Designing a minibinder for a phosphoribulokinase/uridine kinase domain protein

A tyrosine, offering both a ring to lean on and a hydroxyl for hydrogen bonding, stands out among the arginines of this binding site. The target is a phosphoribulokinase/uridine kinase domain-containing protein from Actinomycetota, and the binder is a 91-residue miniprotein.

Target sequence: MSVGDDMVRDVLSRAPGHPLRVAVDGVTASGKSTCARWLVDAVAAHGRPSIHVTMDGFHHRRAHRYRQGRASALGYYQDAYDFDALRAYVLIPLGPNGSREIRRRVIDLATDEPVDDPLESVPADAIVVVDGTFLHRTPLPDYWDYTVFVDTPMDVARARGIARDADALGGDEAAGTAFDQRYHAACRIYLDEVDPRLRATRVLPGIDSLLSME

Starting binder: VSLFNRDPARVGRSEFYSDYIIDDFEYYFEELFKQHPDLGDPNSPAGRALRAQMSPAEQAVYDFLATGEYDPDNPASRRRLVALLEEVRRQ

The two are predicted to dock like this:
């Protein structure tokens, strides 16, 4: 049985009386979105309703998320994500006695425009997977039913992030510098403050480990 | 100086695409043109040389940023930048 198959079986065994709220956490460029999509697809293949939500839709507006400066690591850590909106529109509705009426996003991050998408009904037996960074920060642990930390080595995540972002950041050298000074510096604050490896329900050594035998 | 990623294997394959890429992209150009004003002037020899290396889709992005038309605090302006960058990625 692969590590991924074991994770899917574990997730499917959970029956809390409401939709299962799953966090897929990791440092920037760790492969957390790929892991979340893989999990959603695997759950769906077992006939279980599944939904993928990304924290891209739960950012603060531009003026708020850059209020500590455009290059600030601490600003990225503290001001990027709107956890109150995530709680109000996803986590609380999916929790005990919740409405099961959600919004998958509150902002179009590309245009920085608030969105007012209609509420979506979620089946009581659904598995809802949210991917993002910082998902073990207070107060979010009180809301997750199951959490995964994708523990990709920082140097591997850095190389992957440069490959993704180089044209947006002026080539490989400039992308590496911006990544080191902001994205991964914030992730180091997170790792030091929260230590999500000790808090997660499951720690994956990296996205390639999904297919590894235990 | 390469302002756009030319590796076809990377274009359209970002599994971690975030609209922070858009913010970082605009910030990079702002800082580049502040430090090298001639690169941000399409009528200068350096700006003309830089622009000449670009595809038509890339030139549209450069022109939008270099002429001062782009306003990061205006949602319509951001939508236009997104649309121009999507055209670059389609190639």
């Amino acid at each position: 049985m692969s590590v991924g198959d074991d994770m899917v079986r574990d997730v499917l065994s959970r029956a809390p009386g409401h939709p299962l709220r799953v966090a897929v956490d990791g440092v920037t460029a760790s492969g957390k979105s790929t892991c979340a999509r893989w999990l959603v697809d695997a759950v769906a293949a077992h006939g279980r309703p599944s939904i993928h939500v990304t924290m891209d839709g739960f950012h603060h507006r531009r003026a708020h998320r850059y209020r500590q400066g455009r290059a600030s690591a601490l600003g990225y850590y503290q001001d990027a994500y709107d956890f109150d909106a995530l709680r109000a529109y996803v986590l609380i509705p999916l929790g005990p006695n919740g409405s099961r009426e959600i919004r998958r996003r509150v902002i179009d991050l590309a245009t920085d425009e608030p969105v007012d998408d209609p509420l979506e009904s979620v089946p009581a037996d659904a598995i809802v997977v949210v991917d993002g960074t910082f998902l073990h920060r207070t107060p979010l642990p009180d809301y997750w039913d199951y959490t995964v930390f994708v523990d990709t080595p920082m140097d591997v995540a850095r190389a992957r992030g440069i490959a993704r972002d180089a044209d947006a950041l002026g080539g490989d050298e400039a992308a590496g510098t911006a990544f080191d000074q902001r994205y991964h510096a914030a992730c180091r604050i997170y790792l030091d403050e929260v230590d999500p490896r000790l808090r997660a329900t499951r720690v994956l050594p990296g996205i390639d480990s999904l297919l590894s035998m235990e | 100086v390469s302002l756009f990623n030319r590796d076809p294997a990377r274009v359209g394959r970002s599994e971690f695409y975030s609209d922070y890429i858009i913010d970082d992209f605009e910030y990079y150009f702002e800082e580049l043109f502040k430090q090298h004003p001639d690169l941000g002037d399409p009528n200068s020899p350096a700006g003309r040389a830089l622009r000449a290396q670009m595809s038509p889709a890339e030139q549209a992005v450069y022109d939008f940023l270099a002429t001062g038309e782009y306003d990061p605090d205006n949602p319509a302006s951001r939508r236009r930048l997104v649309a121009l960058l999507e055209e670059v990625r389609r190639q």

That tyrosine is target Tyr183, which meets binder Tyr20 and Asp24. All structures and binding effects here are computed predictions, and experiments could show otherwise. Every substitution is in the binder, and each design is built on, and compared with, the best design so far.

1. Asp23Ser and Asp73Glu alter two acids. Asp23 forms a salt bridge with target Arg65 and hydrogen bonds with Tyr66 and Arg70, while Asp73 pairs with target Arg62. My guess from the prediction is that the pair weakens binding, so the starting design stays. The binder shifts, Ser23 hydrogen-bonds to target Arg62 and Arg65, and Glu73 finds no lasting partner. The lost charge pairing probably matters.

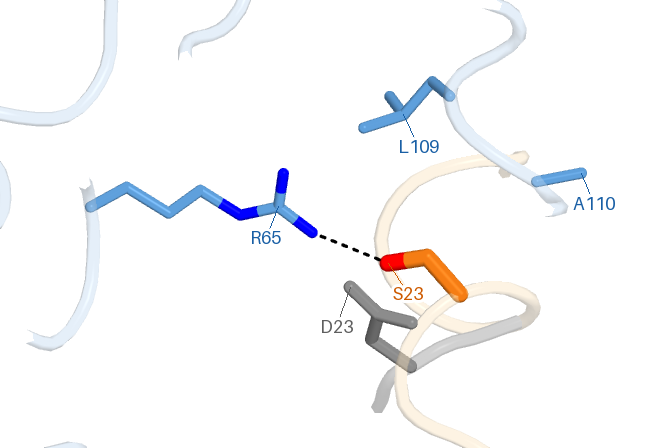
Asp23Ser, with the old binder overlaid on the new pose, the old side chain gray, the new one orange, and target Arg65, Leu109 and Ala110 blue. The close-ups each come from a single predicted structure, whose polar contacts are dashed; the text goes by what most predictions agree on, which may be fewer bonds.

2. This design combines Arg10Lys, Phe16Asp, Tyr17Phe and Thr67Ser. On the target, Arg10 pairs with Asp172, Phe16 lies against Ala29, Gly31, Arg160 and Arg164, Tyr17 grazes Arg164, and Thr67 has no partner. The computed verdict is inconsequential, and nothing is kept. Lys10 preserves the salt bridge, Asp16 makes only glancing contact, and Phe17 reaches target Thr28, Phe179 and Tyr183. Gains may offset losses, or this loop may contribute little.

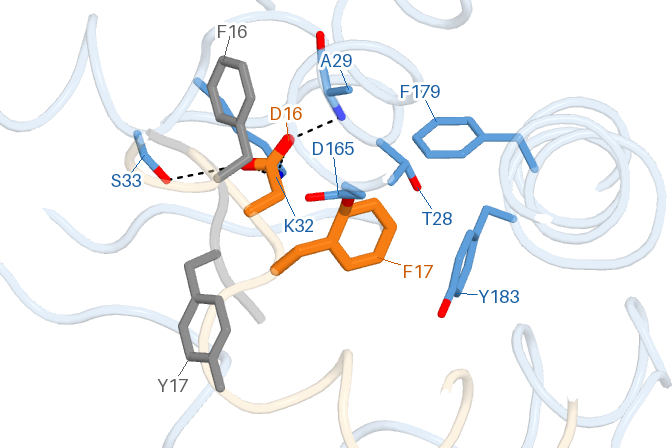
Phe16Asp and Tyr17Phe, with target Thr28, Ala29, Phe179 and Tyr183.

3. Arg10Ala, Phe16Glu, Asp19Glu and Tyr27Asp revisit that loop and extend into the first helix. Arg10 and Phe16 sit as before, Asp19 touches target Leu109, and Tyr27 leans on target Arg70. The set is worth a look because it impairs predicted binding; it is dropped. In a shifted pose, Asp27 pairs with target Arg70 and Arg182, but Ala10 loses contact and Glu19 approaches target Asp56. Repulsion and lost packing may outweigh the new salt bridges.

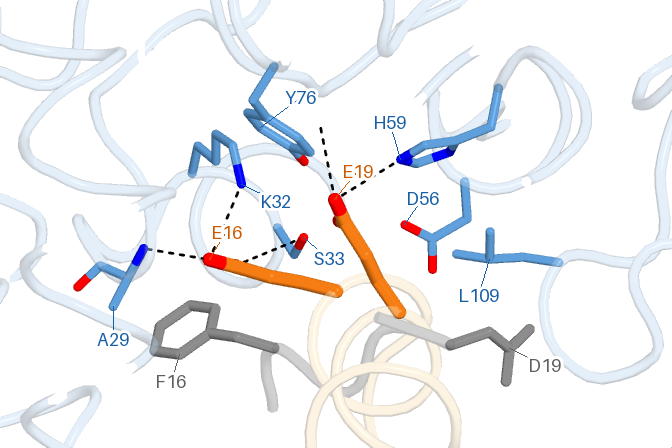
Phe16Glu and Asp19Glu, with target Lys32, Asp56 and Leu109.

4. Phe4His accompanies Asp24Lys. Phe4 brushes target Asp167, while Asp24, in the first helix, rests against target Leu169 and hydrogen-bonds to Tyr183. I expect from the model that binding weakens greatly, and neither is kept. No reliable placement emerges, so there are no new contacts to read. Reversing a charge in this arginine-rich site is the likelier cause.

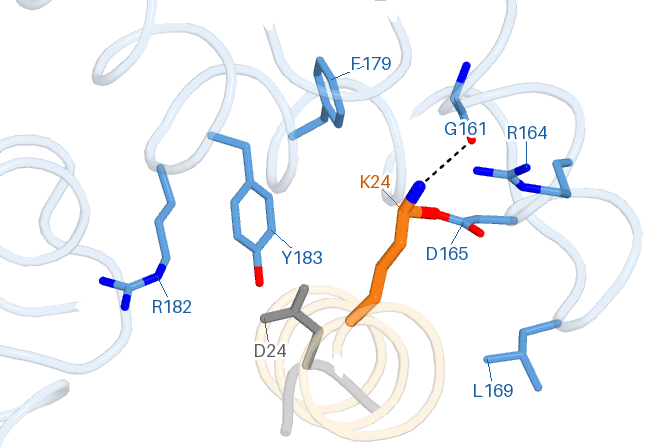
Asp24Lys, with target Leu169, Arg182 and Tyr183.

5. Phe16Asp and Asp23Glu replace the ring beside target Arg164 and lengthen the acid held by target Arg65 and Tyr66. The predicted verdict is strongly detrimental, and both are discarded. The model cannot place the binder with confidence. Because design 2 tolerates Phe16Asp, suspicion falls on Glu23: this position may need aspartate's length as well as its charge.

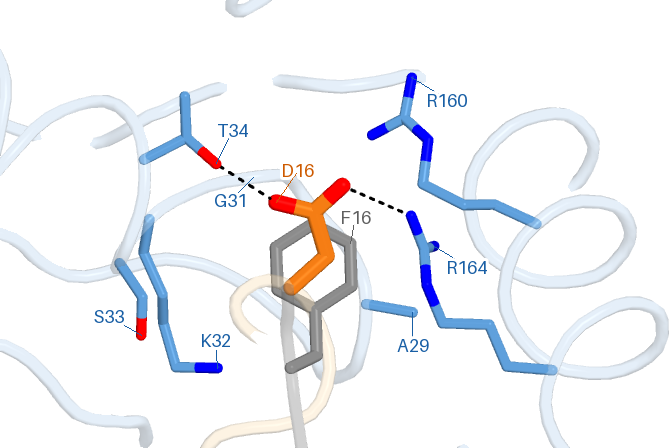
Phe16Asp, with target Ala29, Gly31, Arg160 and Arg164.

6. Tyr28Ser removes a ring lying on target Leu169 and Gly170, and Asp73Asn neutralizes a partner of target Arg62. The pair merits a look because it hardly moves predicted binding; the starting design remains. Ser28 only skims target Leu169 and Ala174, as Asn73 does Arg62. Both original contacts seem dispensable, which points toward position 23 as the trouble in design 1.

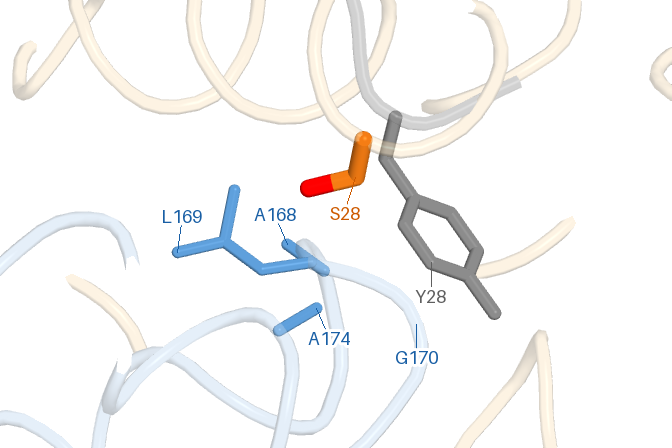
Tyr28Ser, with target Leu169, Gly170 and Ala174.

7. Tyr20Leu and Asp24Glu change the residues on target Tyr183. Tyr20 also touches target His59 and Tyr76, and Asp24 touches Leu169. My reading of the prediction is that binding strengthens, making this the best design so far. Leu20 nestles against target Tyr76, Leu109 and Tyr183. Glu24 keeps the aspartate's contacts and adds a salt bridge to target Arg182, which binder Tyr27 now also touches. Glutamate's longer reach plausibly helps, though leucine may share the credit.

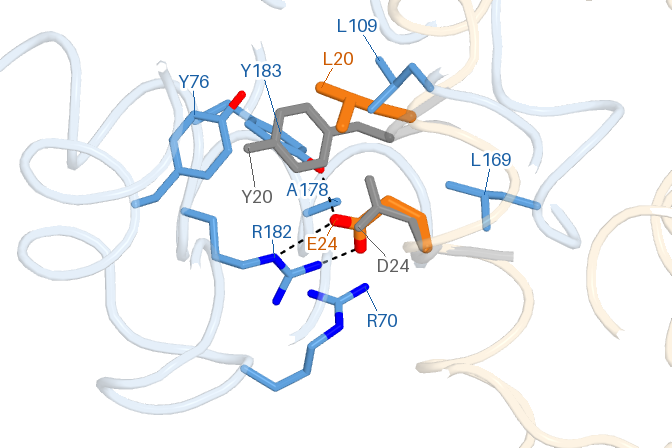
Tyr20Leu and Asp24Glu, with target Tyr76, Leu109, Arg182 and Tyr183.

8. Asp7Gln and Pro8Ala change loop residues without target partners, while Leu20Tyr and Glu24Asp revert those on target Tyr76 and Arg182, respectively. The modelled verdict is detrimental, so design 7 stands. The binder moves, Tyr20 hydrogen-bonds to target His59, and Asp24 holds Tyr183 but lacks the Arg182 bridge. This supports the value of Leu20 and Glu24 together.

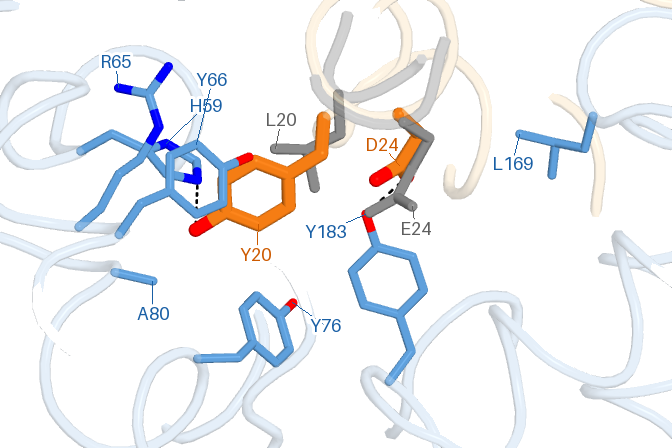
Leu20Tyr and Glu24Asp, with target His59, Tyr76 and Tyr183.

9. Asp23Tyr, Glu24Trp, Arg78Phe and Arg79Thr remove charges. The acids pair with target Arg65 and Arg182, and the arginines, in the fourth helix, cover target Ala110 through Glu113. This design deserves a look because it severely impairs computed binding; it is dropped. No dependable pose results. Bulky rings probably suit the acids' charged surroundings poorly, but the effects cannot be separated.

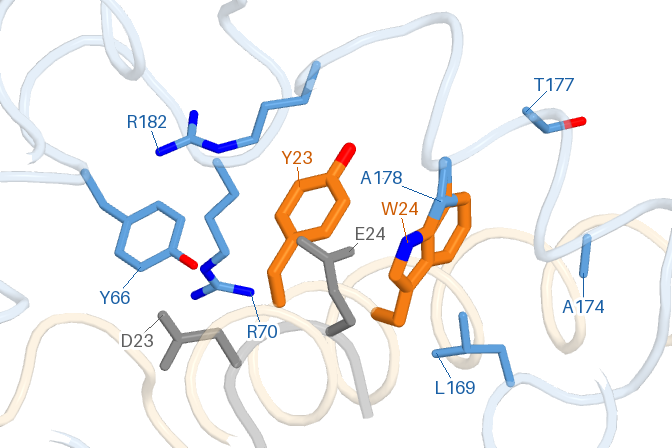
Glu24Trp and Asp23Tyr, with target Tyr66, Arg70, Leu169 and Arg182.

10. Glu15Gly and Asp19Gly strip side chains from the loop before the first helix. Glu15 lies against target Arg164, and Asp19 grazes target Asp56 and Leu109. My guess, following the model, is that binding strengthens, and both are carried forward. Neither glycine makes much contact, though binder Arg78 regains a hydrogen bond to the backbone of target Leu109. Added flexibility or less negative charge near target Asp56 might explain the gain.

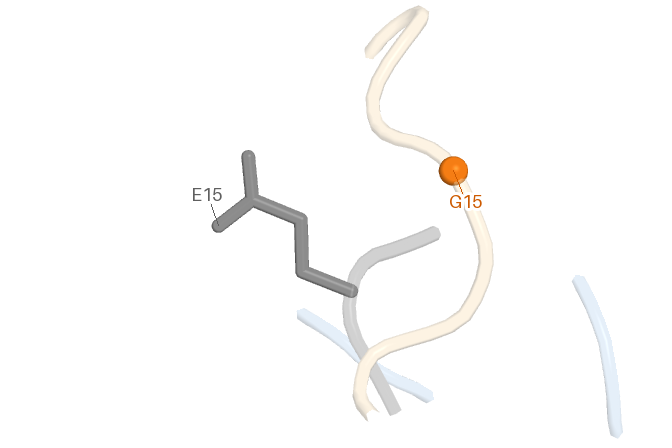
Glu15Gly, with the old binder overlaid on the new pose and no target residue near enough to draw.

11. Next come Asn5Tyr, Arg10Tyr, Gly12Asn and Tyr17Ala. Asn5 and Gly12 hydrogen-bond to target Asp167, Arg10 pairs with target Asp172, and Tyr17 has no stable partner. The predicted verdict is inconsequential, leaving design 10 in place. Those polar contacts vanish, and Tyr10 settles on target Asp167 and Ala168. This loop appears forgiving.

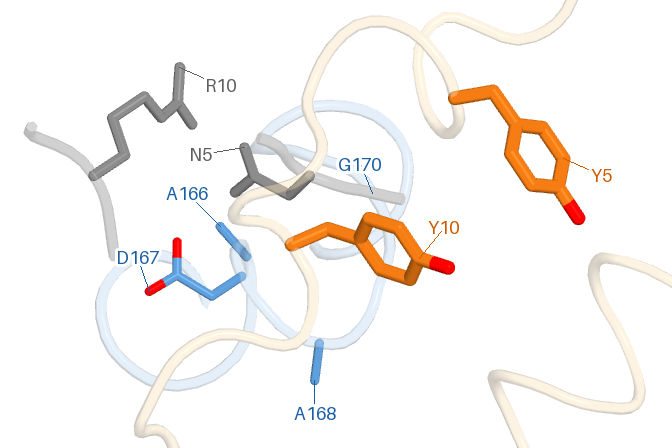
Arg10Tyr and Asn5Tyr, with the old binder overlaid on the new pose, beside target Asp167, Ala168 and Gly170.

12. Val11Leu, Tyr17Arg, Ile21Val and Phe25Leu arrive together. Ile21 rests on target Asp165, Val11 and Phe25 skim the target's Asp167 to Leu169 stretch, and Tyr17 is unengaged. They are worth noting because they leave modelled binding about level; none is kept. All the new side chains make only faint contact. Binder Arg10 also loses its bridge to target Asp172, again suggesting that it matters little.

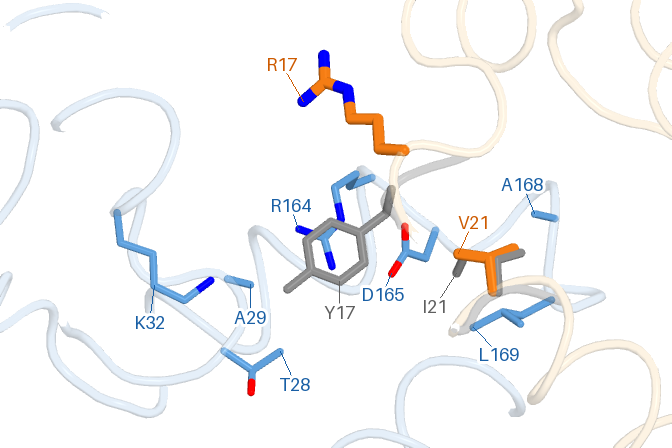
Ile21Val and Tyr17Arg, with target Arg164, Asp165, Ala168 and Leu169.

13. This design makes Gly19Glu, Leu20Glu, Glu24Asn and Glu26Asp. On the target, Gly19 brushes Leu109, Leu20 meets Tyr76 and Tyr183, Glu24 bridges to Arg182, and Glu26 to Arg62. I expect from the prediction that binding weakens, so the set is dropped. With the binder displaced, Glu19 nears target Asp56 and Asp108, Glu20 loses Tyr76, and Asp26 pairs with Arg62 and Arg70. Asn24 hydrogen-bonds to target Tyr66, Arg70 and Tyr183 but loses Arg182. Repulsion, lost packing and the missing bridge could each contribute.

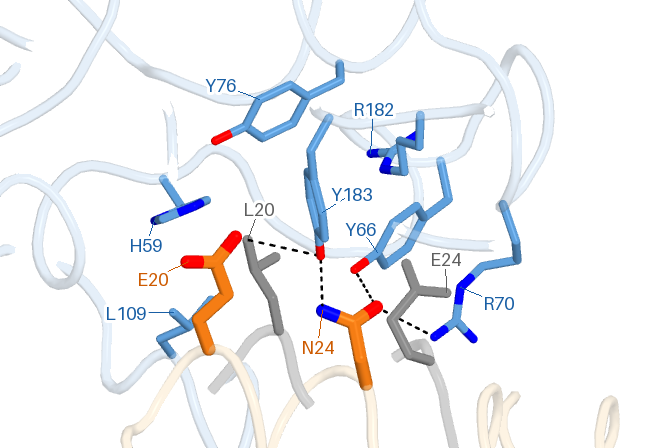
Glu24Asn and Leu20Glu, with target Tyr66, Tyr76, Arg182 and Tyr183.

14. Asp7Asn, Tyr17Leu and Phe29Ala change residues without lasting target contacts, while Val82Ile enlarges a fourth-helix residue on target Ala110. The computed verdict is beneficial, and this becomes the best design so far. Ile82 spans target Ala110 and Thr111, while binder Asn7 grazes target Asp167 and binder Arg10 rests against it. Isoleucine's extra carbon may improve the fit, but no design isolates it.

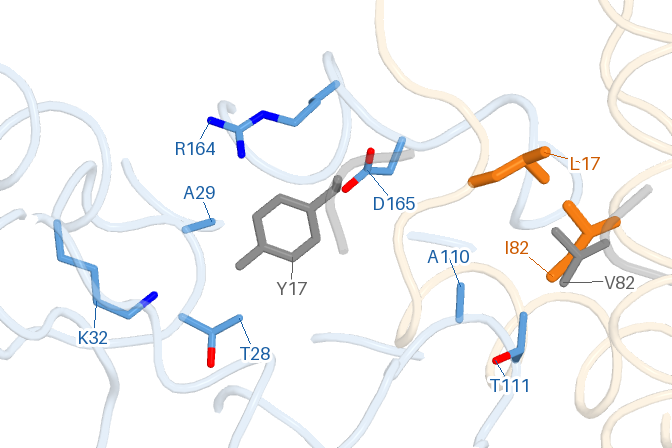
Val82Ile and Tyr17Leu, with target Ala110, Thr111 and Arg164.

15. Arg10Ala and Tyr27Asp replace the partner of target Asp172 and the ring on target Arg70. The pair is worth a look because it impairs predicted binding; neither is kept. Ala10 still touches target Asp167, and Asp27 bridges to target Arg70 and Arg182. Binder Glu24, however, loses Arg182 and sits near target Asp165. Since other replacements for Arg10 are tolerated, the likelier problem is the binder's acids competing for one arginine.

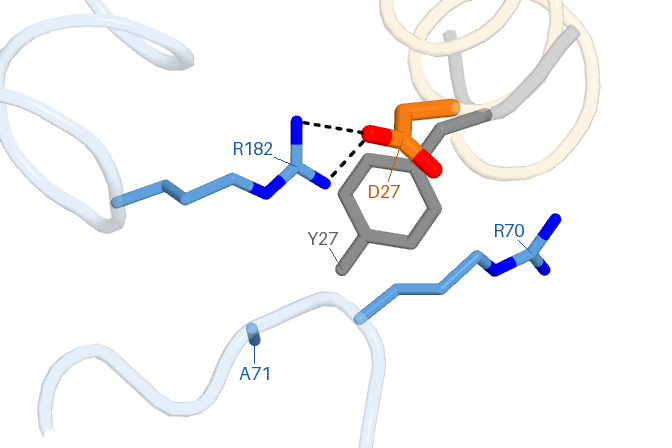
Tyr27Asp, with target Arg70, Ala71 and Arg182.

16. Phe16Pro, in the loop, and Ala83Glu, in the fourth helix, replace residues that at this stage have no firm target contact. My model-based guess is that binding is essentially unchanged, so design 14 stays. Neither new residue engages the target, although binder Asn5 moves from target Asp167 to Gly170. Both substituted positions seem peripheral.

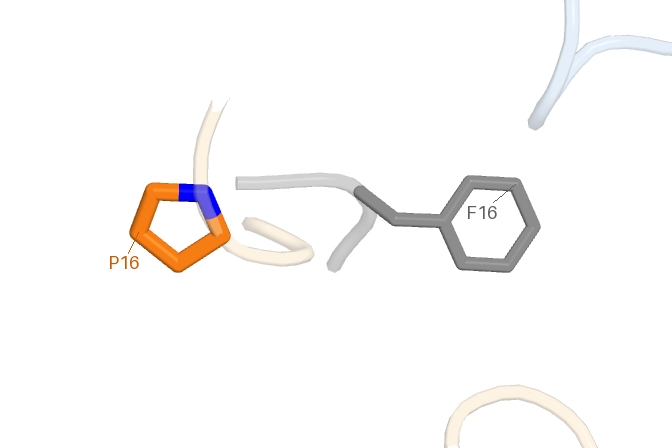
Phe16Pro, with the old binder overlaid on the new pose and no target residue within drawing range.

17. Ile21Ala comes with Lys34Ala, Pro45Glu and Tyr70Phe. Only Ile21 steadily touches the target, at Asp165, Ala168 and Leu169. The predicted verdict is beneficial, and all are carried forward. Ala21 just brushes target Ala168, and the others remain unengaged. Binder Ile22 now meets target Ala110, and binder Asn5 hydrogen-bonds to the backbone of target Gly170. A smaller side chain may let the helix settle, but the contacts do not clearly explain the gain.

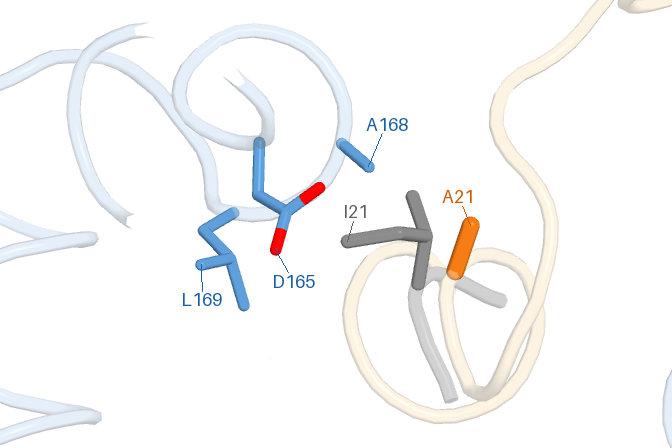
Ile21Ala, with target Asp165, Ala168 and Leu169.

18. Glu24Val and Arg78Leu exchange charges for hydrocarbon. Glu24 holds target Leu169, Arg182 and Tyr183, while Arg78 hydrogen-bonds to the backbone of target Ala110 and lies along Thr111 and Asp112. The pair merits attention because it sharply impairs modelled binding; it is discarded. In a shifted pose, Val24 touches only target Tyr183, and Leu78 meets target Arg62 and Thr111. Neither side chain can form hydrogen bonds or salt bridges, which probably explains the loss.

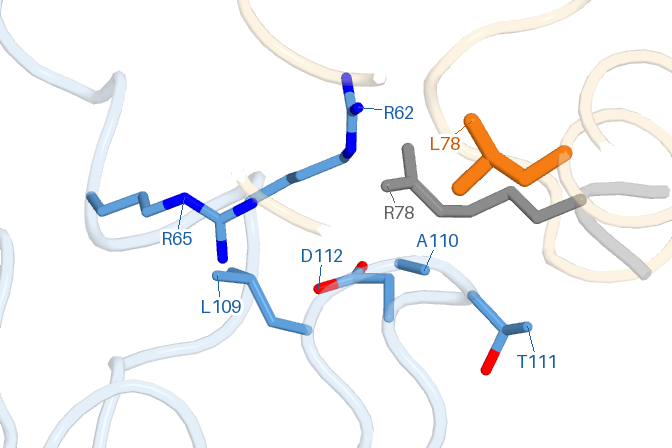
Arg78Leu, with target Arg62, Ala110, Thr111 and Asp112.

Design 17 is the best overall, with a confidently modelled interface and far better predicted binding than the start. It carries Asp7Asn, Glu15Gly, Tyr17Leu, Asp19Gly, Tyr20Leu, Ile21Ala, Asp24Glu, Phe29Ala, Lys34Ala, Pro45Glu, Tyr70Phe and Val82Ile.

Final binder: VSLFNRNPARVGRSGFLSGLAIDEFEYYAEELFAQHPDLGDPNSEAGRALRAQMSPAEQAVYDFLATGEFDPDNPASRRRLIALLEEVRRQ

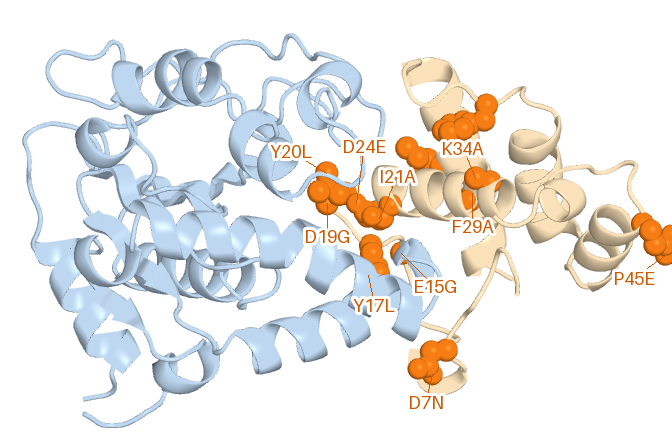
The final complex, with the target pale blue, the binder pale orange, and side chains that differ from the start as orange spheres.

The predictions favor a binder centred on precisely placed acids: aspartate at 23 for target Arg65 and Tyr66, and glutamate at 24 for target Arg182 and Tyr183. Around them, they favor leucine at 20 against target Tyr76, Leu109 and Tyr183, tyrosine at 27 across target Arg70 and Arg182, and small residues at 15, 19 and 21. On the fourth helix, binder Arg78, Arg79 and Ile82 supply polar contacts and packing along target Ala110 through Glu113. Because substitutions come in groups, each preference is an inference. The early loop tolerates considerable change, whereas the predictions disfavor replacing binder Asp23, putting a neutral or positive residue at 24, placing glutamate at 19 near target Asp56, or adding an acid at 27 that may compete for target Arg182.